# A nanobody against a B12-binding domain

The target is the B12-binding domain of the uncharacterized 20.5 kDa protein in the bchF-crtJ intergenic region of Rhodobacter capsulatus.

Target sequence: GATVLLIVPPGEQHTLGALIVAMELRRRGVSVRIVFAPGLSDLSRLMATTRFDAALITVGSMDRVEICAKLVKTLSSLTKGRMRVAIGGAIVSQRAEALARTGADLVTNDLSLVISEFSLV

Starting nanobody, numbered sequentially along the chain: QWQLVESGGGLVQAGGSLRLSCTASGRTFSTKYQGWYRQTAGNEREWVAFIFRGGNALYADSVKGRFTISRDNAKNTVYLQMNSLKPEDTAVYYCARIAYDEDDDGLVTYWGQGTPVTVSS

Computed backbone of the complex, before any changes:
């Protein structure tokens, strides 16, 4: 099955939410690697050592749009724009336009949509 | 080279409907998403709706339930169906296409020229 990098951005305190997302993806047949507060070197190392089919950034706090933009840009640079990236979490309901402008391929709280749109199973 | 061309604007009475179209001429690109903004004199452009590559849509709260974004990939066209129009919807409507540009290693927003919509009471 597909392998997803689940990213919890720097400064995010909602680790339980990320674990729930990982559990649900795993129940649906998706392999998940969780990374907490990754920097450029962490992401570079992950991309060099593991093939990921997609990334999902999960955000609970309202003021993380710039951090999401930096993560999306970093992933795009490391993968030459080929990795599909989704953003989810509580931030989506209030900041959807700003999150879409980061370049993410999908902005949603619906994991079924992420799975189907990225063909993860 | 290519351009975005909006059409379908005009004068309509409150409660009425309009359908805006945005057709891209020329080549196809690695589009991340497409959407609509609107602008009144003296104000910044306001986001209205986005449609992602997979077809799912996001809407501003002010238009939810009244506006529907859709697309026709064969015609390279995105539509905005605007129902139950209110005088507050009066604006110049701009379509936008957001794509990844490998040469700049970043996102580029392409704008149309705008189509005016006037909703009279």
């Amino acid at each position: 099955g597909a392998t997803v990098l689940l990213i919890v951005p720097p400064g995010e305190q909602h680790t339980l939410g990320a674990l729930i997302v990982a559990m649900e993806l795993r129940r649906r047949g998706v392999s998940v690697r969780i990374v907490f507060a990754p920097g450029l070197s962490d992401l570079s190392r992950l991309m060099a050592t593991t093939r990921f089919d997609a990334a999902l950034i999960t955000v609970g706090s309202m003021d993380r749009v710039e951090i999401c933009a930096k993560l999306v840009k970093t992933l795009s640079s490391l993968t030459k724009g080929r990795m599909r990236v989704a953003i989810g979490g509580a931030i989506v309901s209030q900041r959807a336009e700003a999150l879409a402008r980061t370049g993410a391929d999908l902005v949603t709280n619906d994991l079924s949509l992420v799975i189907s749109e990225f063909s993860l199973v | 080279q290519w351009q975005l061309v909006e059409s379908g604007g005009g004068l309509v009475q409150a409660g009425g409907s309009l359908r805006l179209s945005c057709t891209a001429s020329g080549r196809t690109f690695s589009t991340k998403y497409q959407g609509w903004y609107r602008q009144t004199a003296g104000n910044e452009r306001e986001w209205v709706a986005f449609i992602f590559r997979g077809g799912n849509a996001l809407y501003a709260d002010s238009v939810k339930g009244r506006f529907t974004i859709s697309r026709d990939n064969a015609k390279n066209t995105v539509y905005l169906q605007m129902n139950s129009l209110k005088p507050e919807d009066t604006a110049v409507y701009y379509c936008a296409r957001i794509a990844y540009d490998e040469d700049d290693d970043g996102l580029v927003t392409y704008w149309g020229q705008g189509t005016p919509v006037t909703v009279s009471s």

All structures and outcomes here come from computed predictions, not from binding measurements.

## The three binding loops

Trial 1 swaps Y33F and Y100W, and against the starting design the pair is predicted to make a better binder. The start cannot be placed reliably on the target, whereas F33 in CDR1 now rests on target A100 and R101, and W100 in CDR3 on target K73 and S76. Both rings plausibly bury helical surface, though neither swap is tested alone. This design becomes the reference, the best so far, on which further swaps are made.

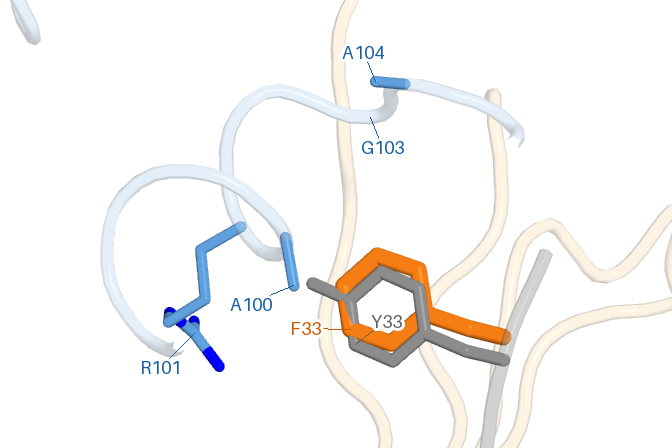
Y33F beside target A100, R101, G103 and A104, with the old side chain gray, the new one orange and target residues blue. Throughout, dashed lines are the polar contacts of just the one model drawn; a bond that most other predictions lack is treated as absent in the text.

Trial 2 makes Q34S and G54S, which leave the predicted interaction essentially undisturbed. Binder position 34 has no lasting contact in either form, while S54 in CDR2 presses on target E117, which glycine only grazes. Two hydrogen bonds appear elsewhere, but binder F50, F52 and W100 each lose packing, so gains and losses may cancel. The reference stands.

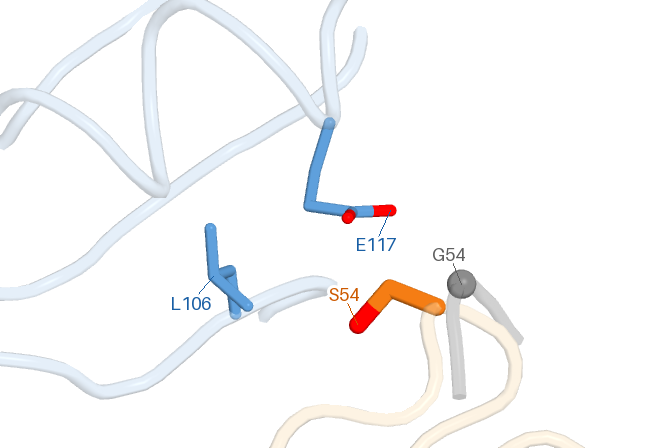
G54S beside target L106 and E117.

Trial 3 introduces N56H and T109D, and the nanobody is expected to bind more tightly. H56 in CDR2 lies on target L106 and L113, as asparagine does. In CDR3, D109 turns a hydrogen bond with target R101 into a salt bridge, while binder F50 loses contact with that arginine. Charge pairing is the likelier explanation, although the swaps are not separated. Both are carried forward.

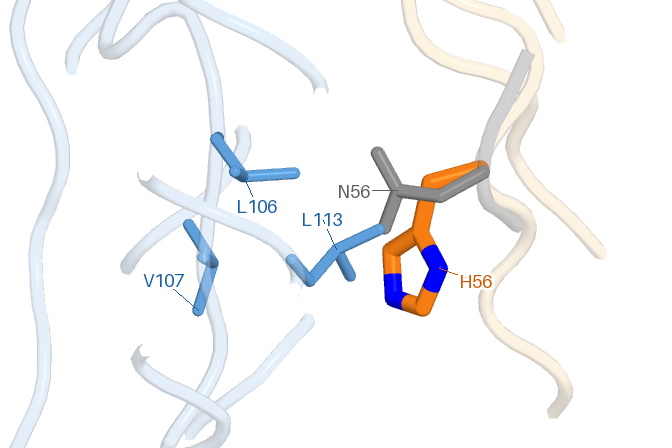
N56H beside target L106, V107 and L113.

## CDR3 and the surface around target R101

Trial 4 tests L107Y, which is predicted to leave a far poorer binder than the reference. Binder L107 fits against target R101 and G103, where a helix gives way to a loop; with tyrosine, no dependable binding arrangement emerges. The rigid ring may be too bulky for this spot. Leucine stays.

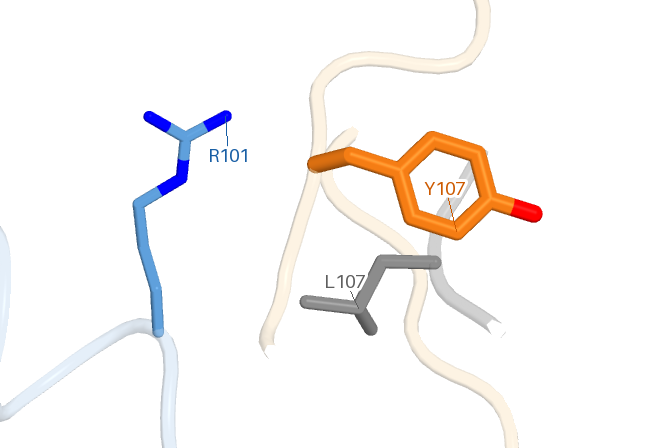
L107Y near target R101, with the old binder laid onto the new pose.

Trial 5 combines K32Y with L107Y, and the modelled interaction is severely undermined. In the reference, K32 in CDR1 forms a salt bridge with target D105, which tyrosine cannot reproduce. The complex again becomes uncertain, but L107Y does that alone, so the cost of K32Y is unknown. Neither swap is kept.

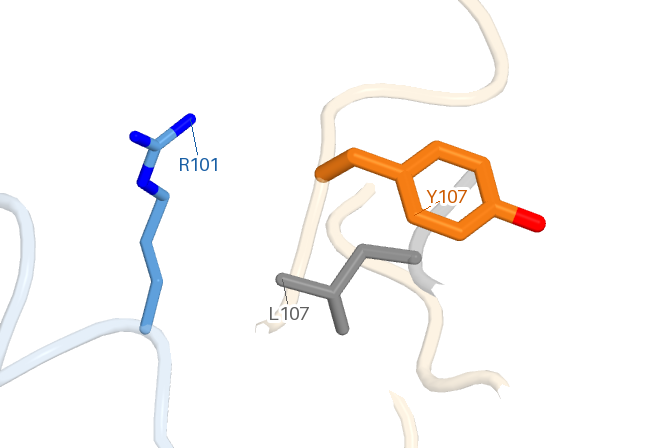
L107Y in the double swap, near target R101, with the old binder superimposed on the new pose.

Trial 6 makes D105G and V108F in CDR3, and binding is predicted to loosen. Glycine gives up binder D105's contact with target K73 and its hydrogen bond to target S77; binder position 108 holds no contact before or after. Despite new contacts elsewhere, binder F33 and Y37 lose interactions with target R101, and binder L107 leaves target G103, suggesting a wider shift. Both swaps are dropped.

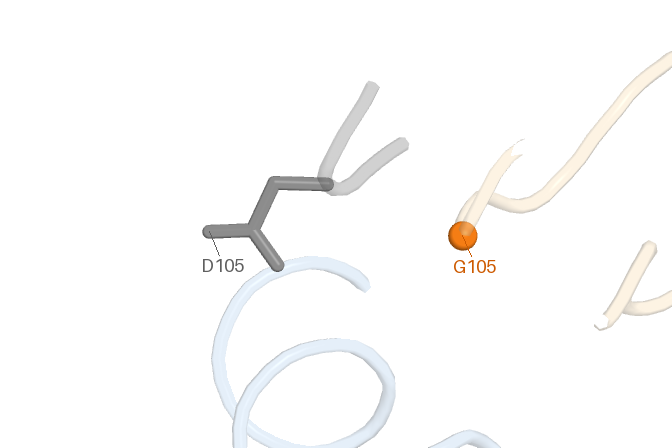
D105G, with the old binder laid onto the new pose and no target residue close enough to draw.

Trial 7 pairs F33W with L107D, which are predicted to leave the binder about as good as the reference. W33 keeps the packing on target A100 and R101 and adds a hydrogen bond to the backbone of that alanine, while binder D107 only brushes the surface. Binder K32 trades its salt bridge for hydrogen bonds, and binder R53 takes over the pairing with target D105. These gains may offset the lost leucine packing. The reference is retained.

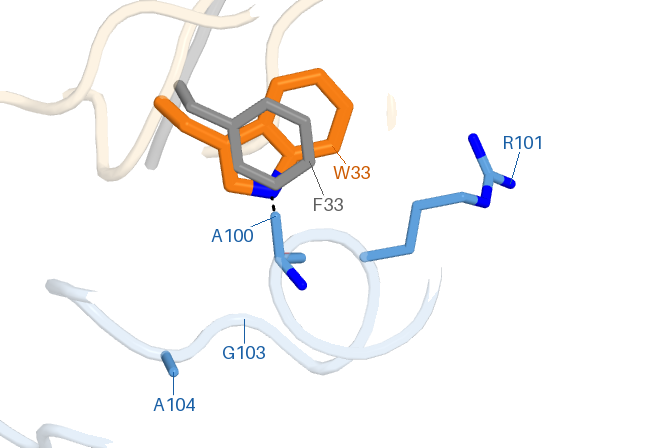
F33W beside target A100, R101, G103 and A104.

## The target stretch from K73 to G81

Trial 8 makes H56F and D105Y, and the computed interaction holds about level. Binder F56 covers target L106 and L113 just as histidine does. Binder Y105 lies along target S76, S77 and K80, perhaps making up in buried surface for the hydrogen bond it loses. Neither swap is adopted.

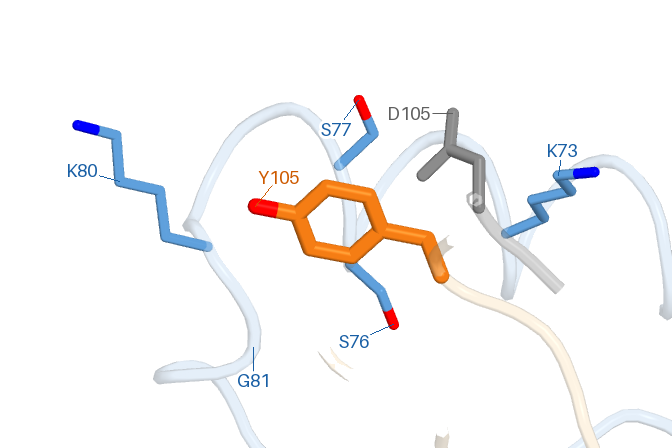
D105Y beside target K73, S76, S77, K80 and G81.

Trial 9 brings L58V and D105P, and the nanobody is predicted to hold the target more tightly. The shorter V58 in CDR2 loses touch with target A96, and binder P105 gives up target K73 and S77. These contacts do not explain the gain. Proline might stiffen CDR3 where glycine would loosen it, but that is conjecture. Both swaps enter the reference.

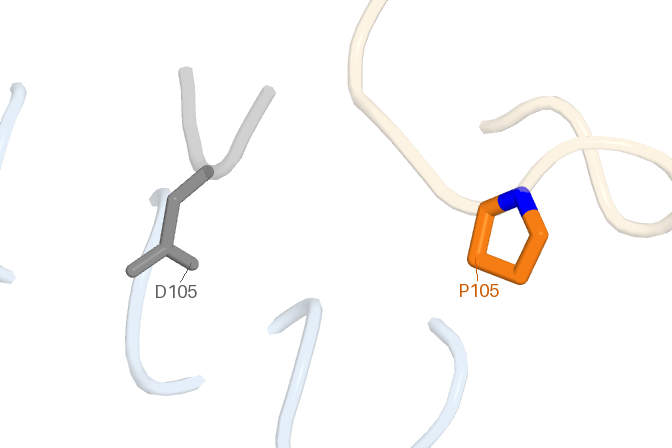
D105P, with the old binder superimposed on the new pose and no target residue within drawing range.

Trial 10 makes S30N, I98L and P105D, together predicted to give a far better binder than the reference. N30 in CDR1 donates a hydrogen bond to the backbone of target G81, where serine has no stable partner. L98 in CDR3 meets target R101, as isoleucine does. The restored binder D105 hydrogen-bonds to target S77 and, through its own backbone, to target K73. The added polar contacts plausibly secure both loops, though no single swap can claim the gain. All three are kept.

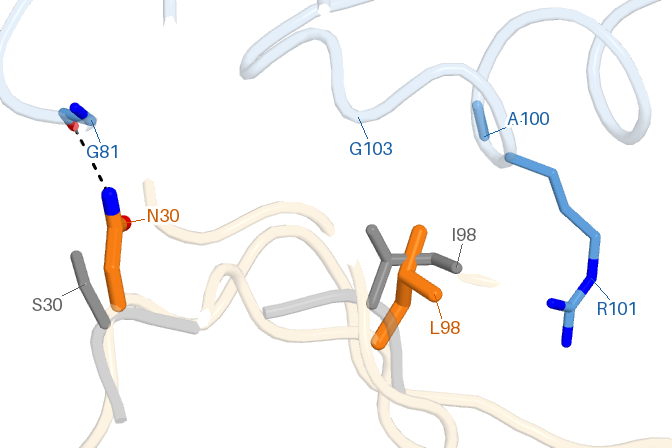
I98L and S30N with target G81, A100, R101 and G103.

## CDR2 and target E117

Trial 11 tests G54S alone, and this swap greatly weakens the predicted interaction. Serine again presses on target E117, with no other contact change to explain the loss. The loop may need glycine's small size or backbone freedom here, but trial 2 suggests that the cost depends on the surrounding sequence. Glycine stays.

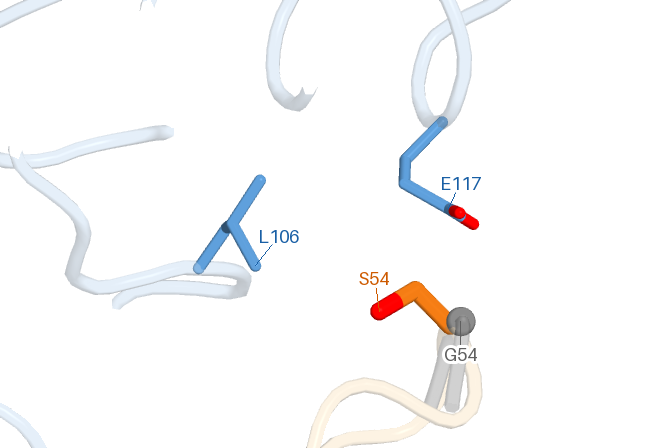
G54S as a single swap, beside target L106 and E117.

Trial 12 joins G54S with D103E and G106D, and looser binding is expected. Binder S54 meets target E117 again, and binder position 103 remains without a steady partner. Binder D106 gains a salt bridge to target K73, but binder D105 loses its bond to target S77, and binder W100 exchanges target G81 for K73. The new charge pair may soften the serine penalty. The reference is unchanged.

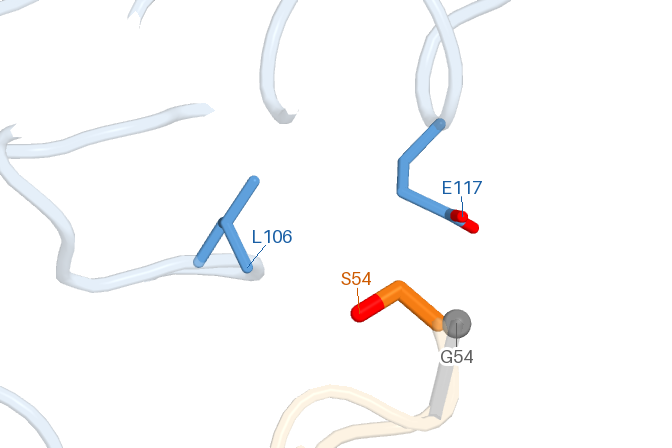
G54S in the triple swap, beside target L106 and E117.

Trial 13 makes H56I and W100N, predicted to yield a far poorer binder than the reference. Binder I56 keeps target L106 and L113 and also reaches E117, whereas binder N100 loses tryptophan's contacts with target S76 and G81. Hydrogen bonds from binder N30 and D105 also disappear. Loss of the broad ring is a likely cause, although H56I may contribute. Both swaps are discarded.

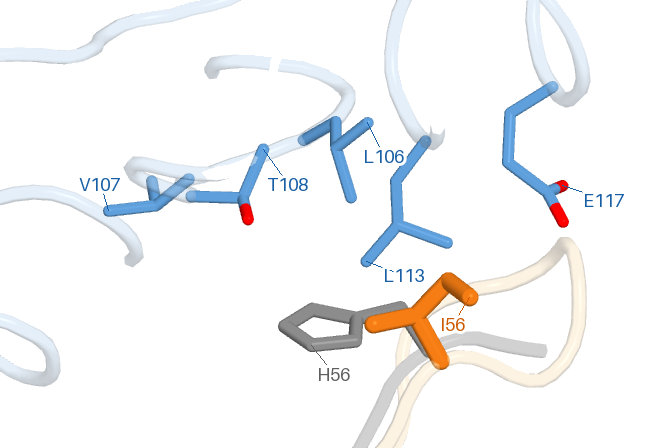
H56I beside target L106, V107, T108, L113 and E117.

## CDR1 and its CDR3 neighbours

Trial 14 tests T31I, and with this swap the modelled interaction is reinforced. Neither side chain at this CDR1 position touches the target consistently, so contacts offer no explanation; an effect on loop shape is possible. I31 joins the reference.

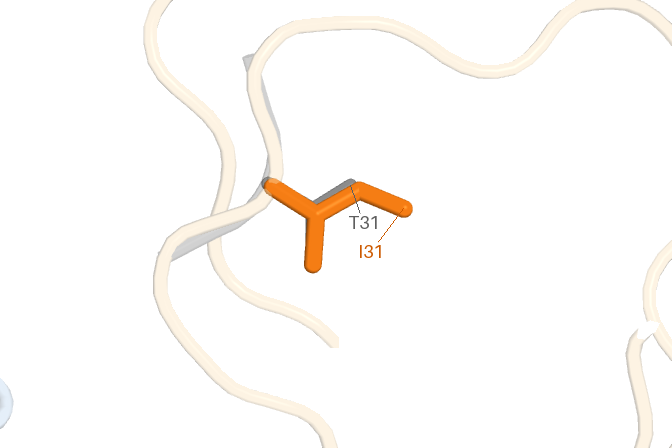
T31I, with no target residue close enough to draw.

Trial 15 combines F33Y and L107Q, and the nanobody is predicted to bind more loosely. Binder Y33 still sits on target A100 and R101, while binder Q107 replaces packing on target G103 with a hydrogen bond to its backbone. Binder W100 gains contacts with target K80, but binder Y37 and L98 lose theirs with target R101. Added polarity may unsettle the cluster around this arginine. Neither swap is kept.

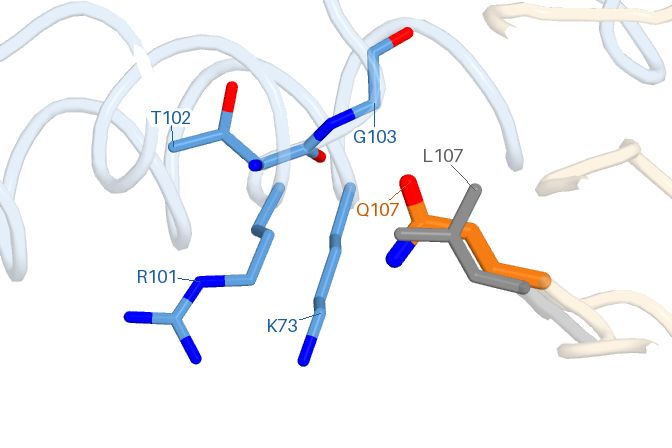
L107Q beside target K73, R101, T102 and G103.

## The whole interface

The best design comes from trial 14 and carries S30N, T31I, Y33F, N56H, L58V, I98L, Y100W and T109D. Its interface is modelled with confidence, and it is predicted to bind far better than the start.

Final sequence: QWQLVESGGGLVQAGGSLRLSCTASGRTFNIKFQGWYRQTAGNEREWVAFIFRGGHAVYADSVKGRFTISRDNAKNTVYLQMNSLKPEDTAVYYCARLAWDEDDDGLVDYWGQGTPVTVSS

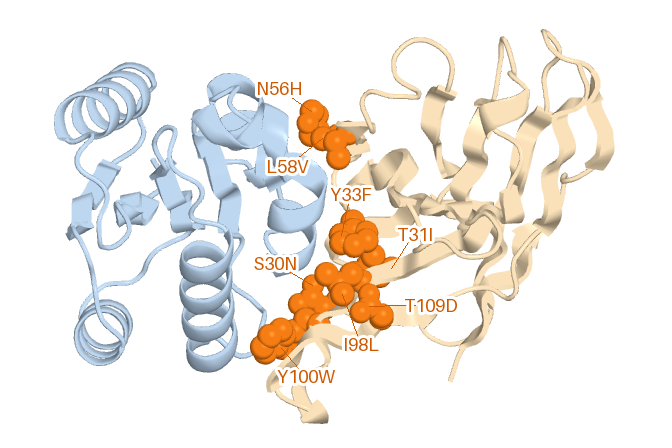
The final complex, with the target pale blue, the binder pale orange and side chains that differ from the start as orange spheres.

The predictions favor a binder that surrounds target R101 with an aromatic ring at position 33, an aliphatic side chain at 98, a hydrogen bond from framework Y37 and a carboxylate at 109. Binder W47, F50 and F52 spread aromatic packing from target E97 to V107, and binder H56 covers target L106 and L113. Along target K73 to G81, the favored set is a large ring at binder position 100, an amide at 30 and aspartate at 105, although 105 tolerates alternatives in some combinations. Binder K32 supplies a positive partner for target D105, and isoleucine is preferred at binder position 31 without steady contact.

The clearest things to avoid in the binder are tyrosine at 107 and, in the later sequence, serine at 54, each costly on its own. Shrinking W100, or making positions 33 and 107 more polar together, is also disfavored, on the evidence of paired swaps only.